A binding site that mixes opposite charges with nonpolar patches poses an awkward chemical problem. Charged groups give up water when they are covered and need suitable partners in return, while nonpolar surfaces need side chains that match their shape. The site here, on an HTH arsR-type domain-containing protein from Pseudomonadota, puts acidic side chains and an arginine alongside prolines and a phenylalanine. The binder is a nanobody, numbered sequentially along its chain rather than by an antibody scheme. All the structures and all the shifts in binding come from computation, not from experiment.

Target sequence: MDEIHAVSALSALAQTSRLQVFRLLVRNGPAGLAAGDIAQKLAIPHNTLSTHLAILTRAGLLDSTRFGRSIVYRIDPEGIQQLLNHLIQDCCNGKPELCGPLLSSPSARRRTATT

Starting nanobody: QVQLAETGGGLVQPGGARTLSCAASESSIKIVFMGWYRQAPGKPRELVAEIFSSGLELYGDSLKGRFTISRDNAANTVNLQMNNLAPEDTALYYCNAKVVRGDRKRRYWGQGTQVTVSS

In the starting model, the nanobody's framework supplies much of the packing: Tyr37, Arg45 and Trp109 lie against the target's Phe67, and Leu47 against its Pro30 and Ala31. From CDR2, Phe52 and Leu56 meet the target's Pro77, Leu58 meets its Pro30, and Glu50 forms a salt bridge with its Arg74. From CDR3, Lys98 and Arg107 pair with the target's Asp63, and Lys105 with its Glu78.

Each mutant carries a change in the nanobody and is compared with the baseline, the best design up to that point.

## Mutant 1: leucine at 54

The CDR2 change p.Ser54Leu is predicted to destabilize the complex. The serine has no steady contact with the target, whereas leucine packs against the target's Glu78, and the nanobody's Ser53 gains a hydrogen bond to the same residue. Those additions do not pay off, perhaps because a greasy side chain is a poor neighbor for a carboxylate. Ser54 stays.

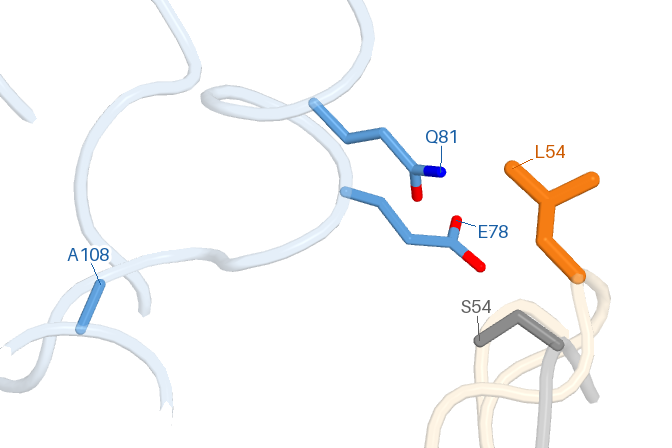
The p.Ser54Leu change near the target's Glu78, Gln81 and Ala108, with the old side chain in gray, the new one in orange and target residues in blue. Throughout, dashed lines are the polar contacts of just the one model drawn; the description keeps to bonds found in a majority of the models.

## Mutant 2: histidine at 50

With p.Glu50His, also in CDR2, the predicted loss is large. Glutamate forms a salt bridge with the target's Arg74, and once histidine replaces it the nanobody can no longer be placed reliably. Histidine offers no negative charge, which suggests that this pairing helps anchor the interface.

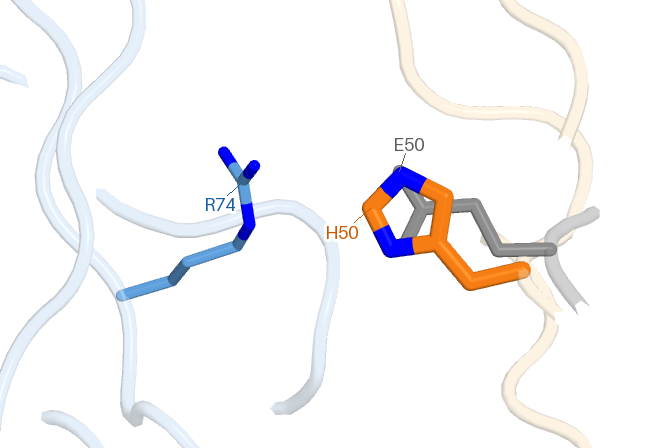
Close-up of p.Glu50His with the target's Arg74.

## Mutant 3: glutamate at 105

Reversing a CDR3 charge with p.Lys105Glu gives a predicted loss. The lysine pairs with the target's Glu78, while glutamate finds no lasting partner. An attraction has been removed, and the new acid may also be repelled by the target's.

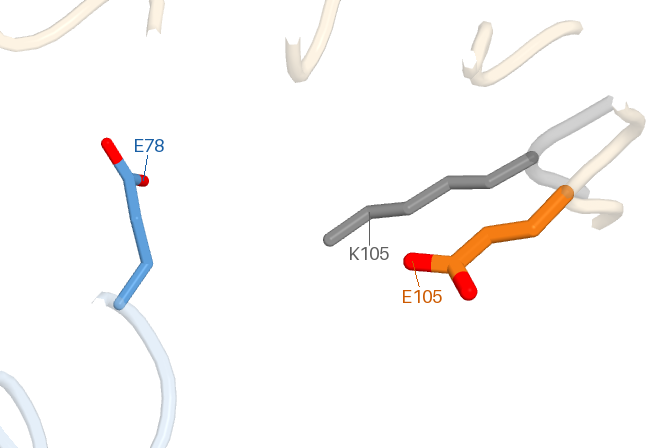
Position 105 before and after p.Lys105Glu, with the target's Glu78.

## Mutant 4: tryptophan at 56

The p.Leu56Trp mutant is predicted to be less stable in complex than the baseline. Leucine in this CDR2 position rests on the target's Pro77, but tryptophan holds no steady contact, and the nanobody's Trp109 also loses its packing on the target's Thr65. The broad, rigid indole probably cannot settle where the leucine does.

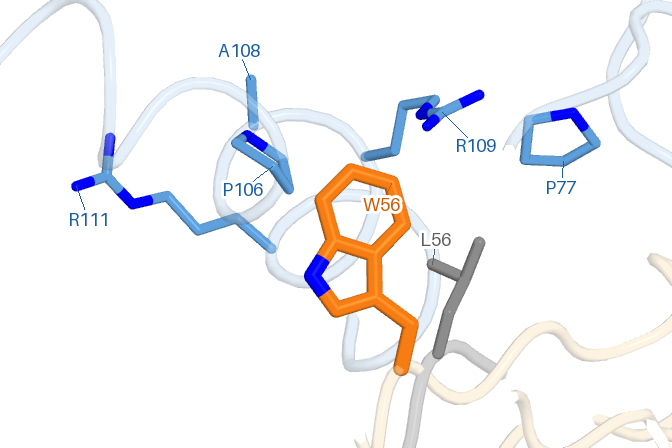
The p.Leu56Trp change, with target residues including Pro77, Pro106 and Arg109.

## Mutant 5: tyrosine at 58

Further along CDR2, p.Leu58Tyr is predicted to destabilize the complex. Leucine packs on the target's Pro30, and tyrosine reaches both Pro30 and Pro77. The nanobody's Arg107 also picks up a hydrogen bond to the backbone of the target's Ser64. Aromatic rings often sit well against proline, so these contacts do not account for the loss.

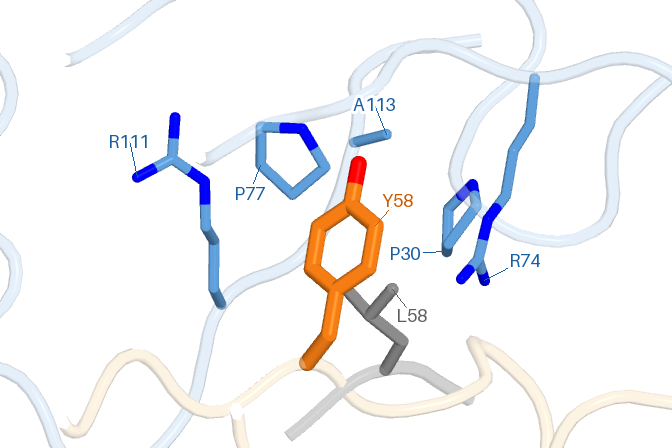
A view of p.Leu58Tyr among target residues including Pro30, Arg74 and Pro77.

## Mutant 6: isoleucine at 99

The CDR3 change p.Val99Ile leaves predicted stability essentially unchanged. Neither side chain engages the target consistently, so the extra carbon apparently has nothing to work on. The baseline keeps valine.

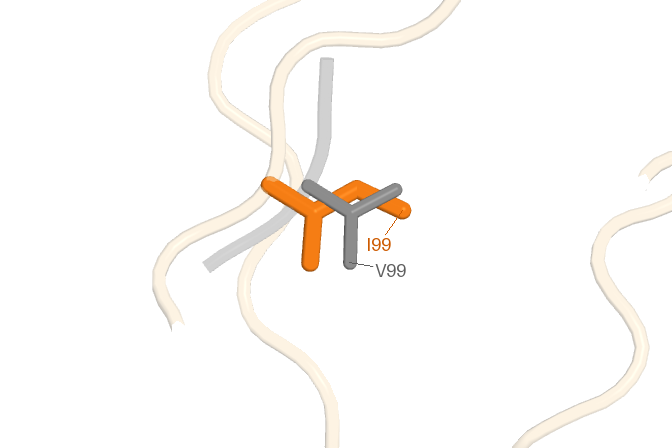
Close-up of p.Val99Ile, with no target residue near enough to be drawn.

## Mutant 7: threonine at 55

A predicted loss follows p.Gly55Thr in CDR2. Neither residue has a steady target contact, so the interface offers no direct explanation. Glycine can adopt backbone angles that are costly for other amino acids, and the loop may depend on that freedom.

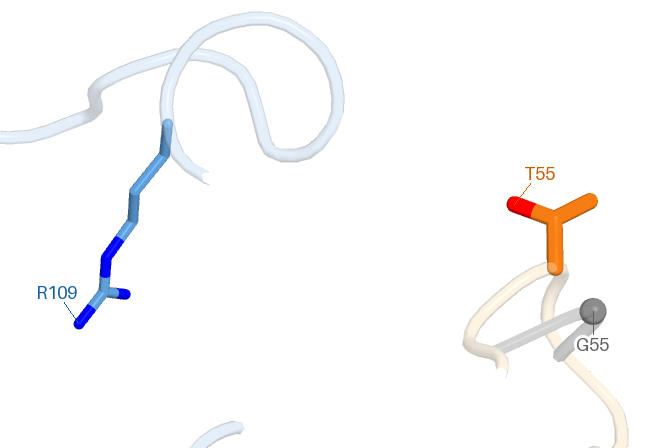
The p.Gly55Thr change and the target's Arg109.

## Mutant 8: glutamine at 57

For p.Glu57Gln, the prediction is neither a clear gain nor a clear loss. The change removes a CDR2 charge while keeping roughly the same shape, and neither version makes a lasting contact with the target. Unlike Glu50, this acid seems dispensable, though the baseline retains it.

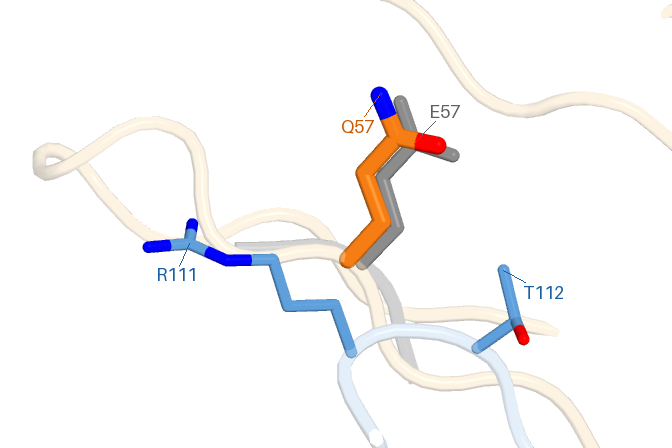
Position 57 in p.Glu57Gln, shown with the target's Arg111 and Thr112.

## Mutant 9: arginine at 98

In CDR3, p.Lys98Arg is predicted to destabilize the complex. Both side chains form a salt bridge with the target's Asp63, and in the mutant the nanobody's Val32 also packs on the target's Glu78. No lost contact explains the result. The bulkier guanidinium group may simply fit less well than lysine's small amino group.

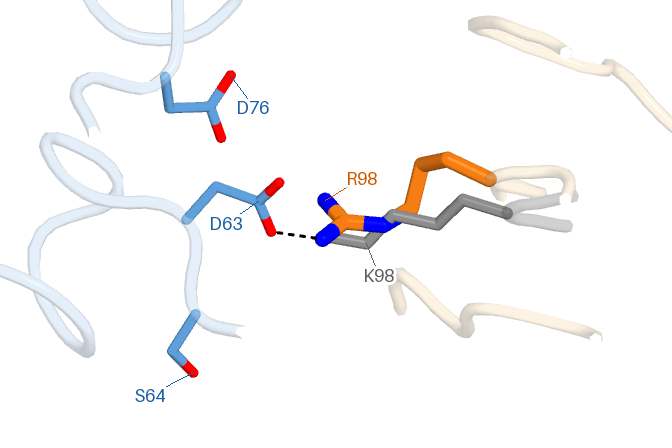
Close-up of p.Lys98Arg with the target's Asp63, Ser64 and Asp76.

## Mutant 10: tyrosine at 55

The p.Gly55Tyr change brings a predicted loss. Where glycine has no steady contact, tyrosine just grazes the target's Thr115, and the nanobody's Lys98 adds packing on the target's Asp63. Since threonine and tyrosine both do worse despite their different shapes, the likeliest reading is that the loop prefers glycine.

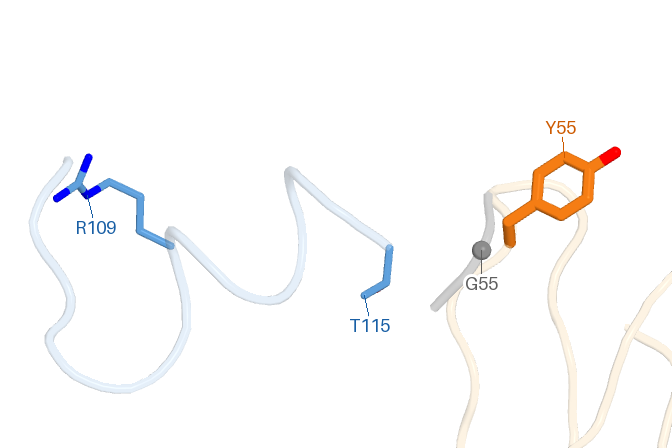
The p.Gly55Tyr change with the target's Arg109 and Thr115.

## Mutant 11: histidine at 105

Here p.Lys105His is predicted to weaken the complex. The salt bridge to the target's Glu78 disappears and histidine makes no steady contact in its place, although the nanobody's Arg107 gains a hydrogen bond to the target's Ser64 backbone. Histidine is shorter than lysine and mostly neutral. Together with the glutamate mutant, it suggests that a long, positive side chain is useful here in this baseline.

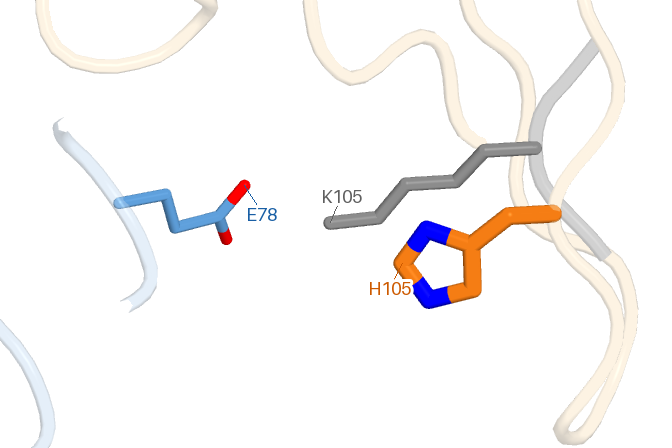
A view of p.Lys105His with the target's Glu78.

## Mutant 12: phenylalanine at 58

The outcome of p.Leu58Phe is a predicted loss. Like tyrosine, phenylalanine extends the leucine's packing from the target's Pro30 to its Pro77. The tyrosine hydroxyl therefore cannot be the whole problem, and a flat ring may suit this spot less well than a branched aliphatic chain. The baseline is still the starting nanobody.

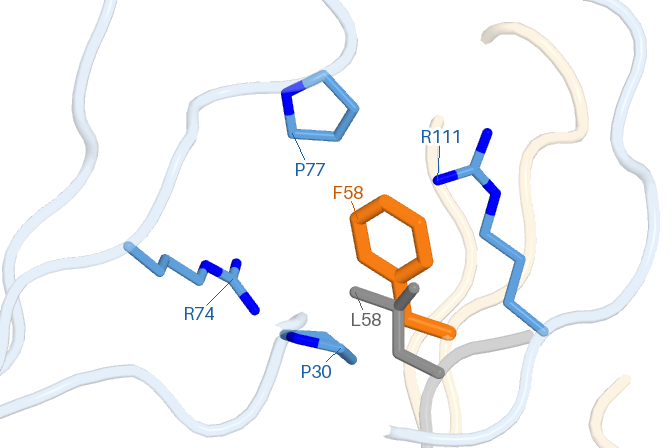
The p.Leu58Phe change among the target's Pro30, Arg74, Pro77 and Arg111.

## Mutant 13: tyrosine at 33

In CDR1, p.Phe33Tyr is predicted to stabilize the complex. Phenylalanine only brushes the target's Asp63 and Arg74, while tyrosine hydrogen bonds to both and packs on Asp63. The sole chemical difference is a hydroxyl, which can both donate and accept hydrogen bonds and so plausibly suits an acid and a base lying close together. This mutant becomes the baseline.

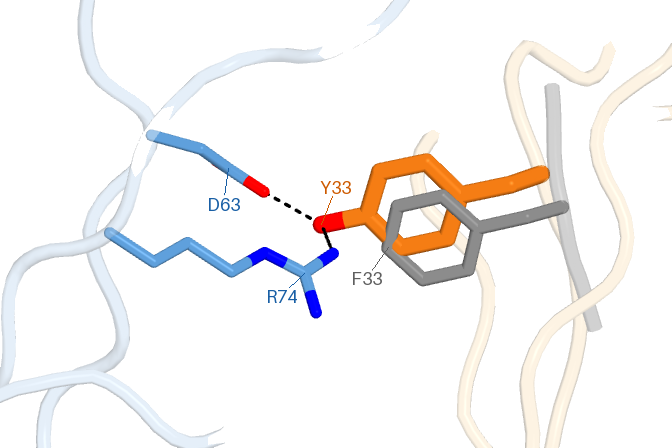
Close-up of p.Phe33Tyr with the target's Asp63 and Arg74.

## Mutant 14: tyrosine at 50

On the Tyr33 baseline, p.Glu50Tyr is predicted to destabilize the complex severely. The glutamate that pairs with the target's Arg74 is gone, and the model settles on no dependable binding orientation. Histidine had the same effect, so a polar ring appears to be no substitute for the carboxylate.

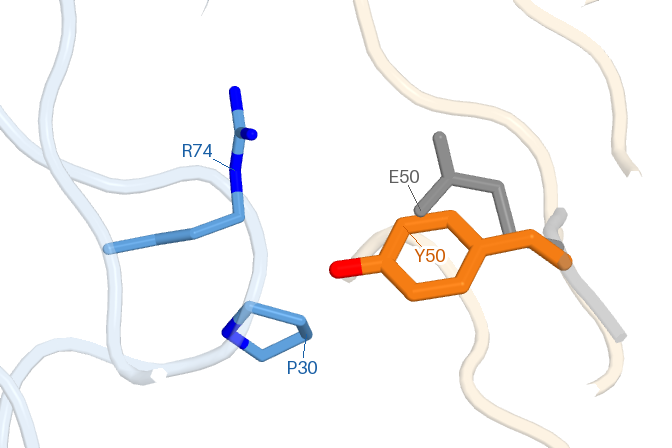
The p.Glu50Tyr change with the target's Pro30 and Arg74.

## Mutant 15: arginine at 33

A large predicted loss comes with p.Tyr33Arg. Tyrosine's hydrogen bonds to the target's Asp63 and Arg74 give way to salt bridges with its Asp63, Asp76 and Glu78. That looks attractive, but the new positive charge also sits close to the target's Arg74. Repulsion there and the loss of the ring's packing may outweigh the new pairings. Tyr33 stays.

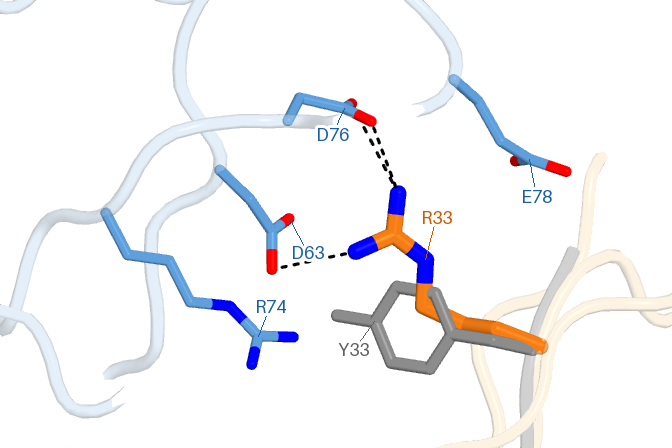
Position 33 in p.Tyr33Arg, with the target's Asp63, Arg74, Asp76 and Glu78.

## Mutant 16: serine at 58

The p.Leu58Ser change is predicted to destabilize the complex substantially. In the current baseline, leucine packs on both Pro30 and Pro77 of the target, whereas serine scarcely reaches Pro30. The nanobody shifts, and its Tyr33 loses both the packing on the target's Asp63 and the hydrogen bond to Arg74. A new hydrogen bond from its Ser53 to the target's Glu78, and Arg107's move away from the target's like-charged Arg74, do not compensate. Leucine's bulk seems to help hold the wider interface in position.

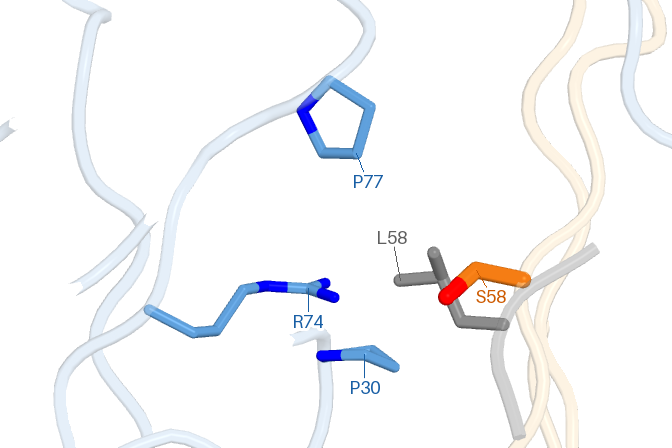
A view of p.Leu58Ser with the target's Pro30, Arg74 and Pro77.

## Mutant 17: glutamate at 58

For p.Leu58Glu, the predicted loss is again large. Leucine's packing on the target's prolines is replaced by no trustworthy arrangement of the complex, so the glutamate's contacts cannot be read. A charge is probably ill suited to this nonpolar patch. Across the variants here, rings cost something, and small or charged polar side chains cost much more.

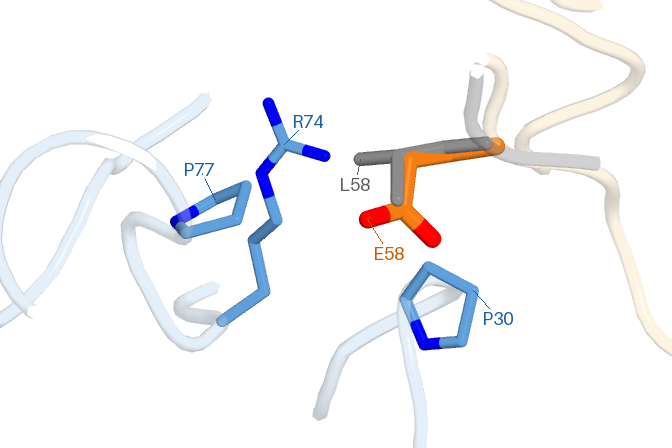
The p.Leu58Glu change with the target's Pro30, Arg74 and Pro77.

## Mutant 18: tyrosine at 32

The CDR1 change p.Val32Tyr yields a predicted gain. Valine makes only glancing contact with the target's Glu78. Tyrosine packs on both Asp76 and Glu78 and hydrogen bonds to Asp76, so it appears to supply both reach and a polar partner for this acidic patch. The nanobody also shifts on the target, and some of the gain may come from that adjustment. The change is kept.

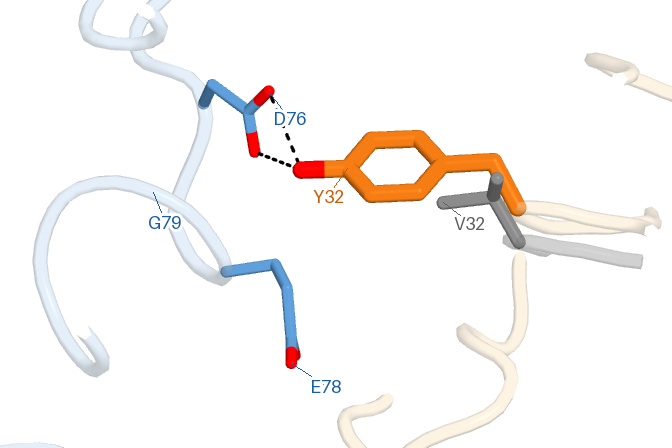
Close-up of p.Val32Tyr with the target's Asp76, Glu78 and Gly79.

## What this target wants

The best design overall is p.Val32Tyr/p.Phe33Tyr. Its predicted complex is far more favorable than the starting one, though the modelled interface carries only moderate confidence.

Final nanobody: QVQLAETGGGLVQPGGARTLSCAASESSIKIYYMGWYRQAPGKPRELVAEIFSSGLELYGDSLKGRFTISRDNAANTVNLQMNNLAPEDTALYYCNAKVVRGDRKRRYWGQGTQVTVSS

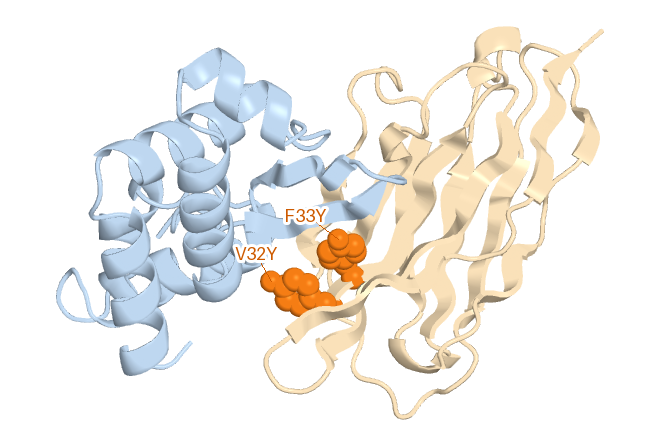
The whole final complex, with the target in pale blue, the nanobody in pale orange and the side chains that differ from the start as orange spheres.

The predictions favor neutral, hydrogen-bonding rings in CDR1: Tyr32 against the target's Asp76 and Glu78, and Tyr33 against its Asp63 and Arg74. They also favor the nanobody's Glu50 opposite the target's Arg74, and lysine over arginine at 98 opposite Asp63, which the nanobody's Arg107 also engages. Lys105 does better than its replacements in the starting design, although its salt bridge is absent from the final model.

Over the target's prolines, the preference is for medium-sized aliphatic side chains, with Leu56 on Pro77 and Pro106, and Leu58 on Pro30 and Pro77. Between Phe52 and Leu56, the nanobody does best with Gly55 and with Ser54, which ends up hydrogen bonded to the target's Glu78. Phe52 and the framework's Tyr37, Arg45, Leu47 and Trp109 provide further packing, but go untested.

The changes the predictions most disfavor are removing the acid at 50, placing arginine at 33 beside the target's Arg74, and making position 58 small or charged. Aromatic rings at 56 or 58 and leucine at 54 are also best avoided, even where they add contacts.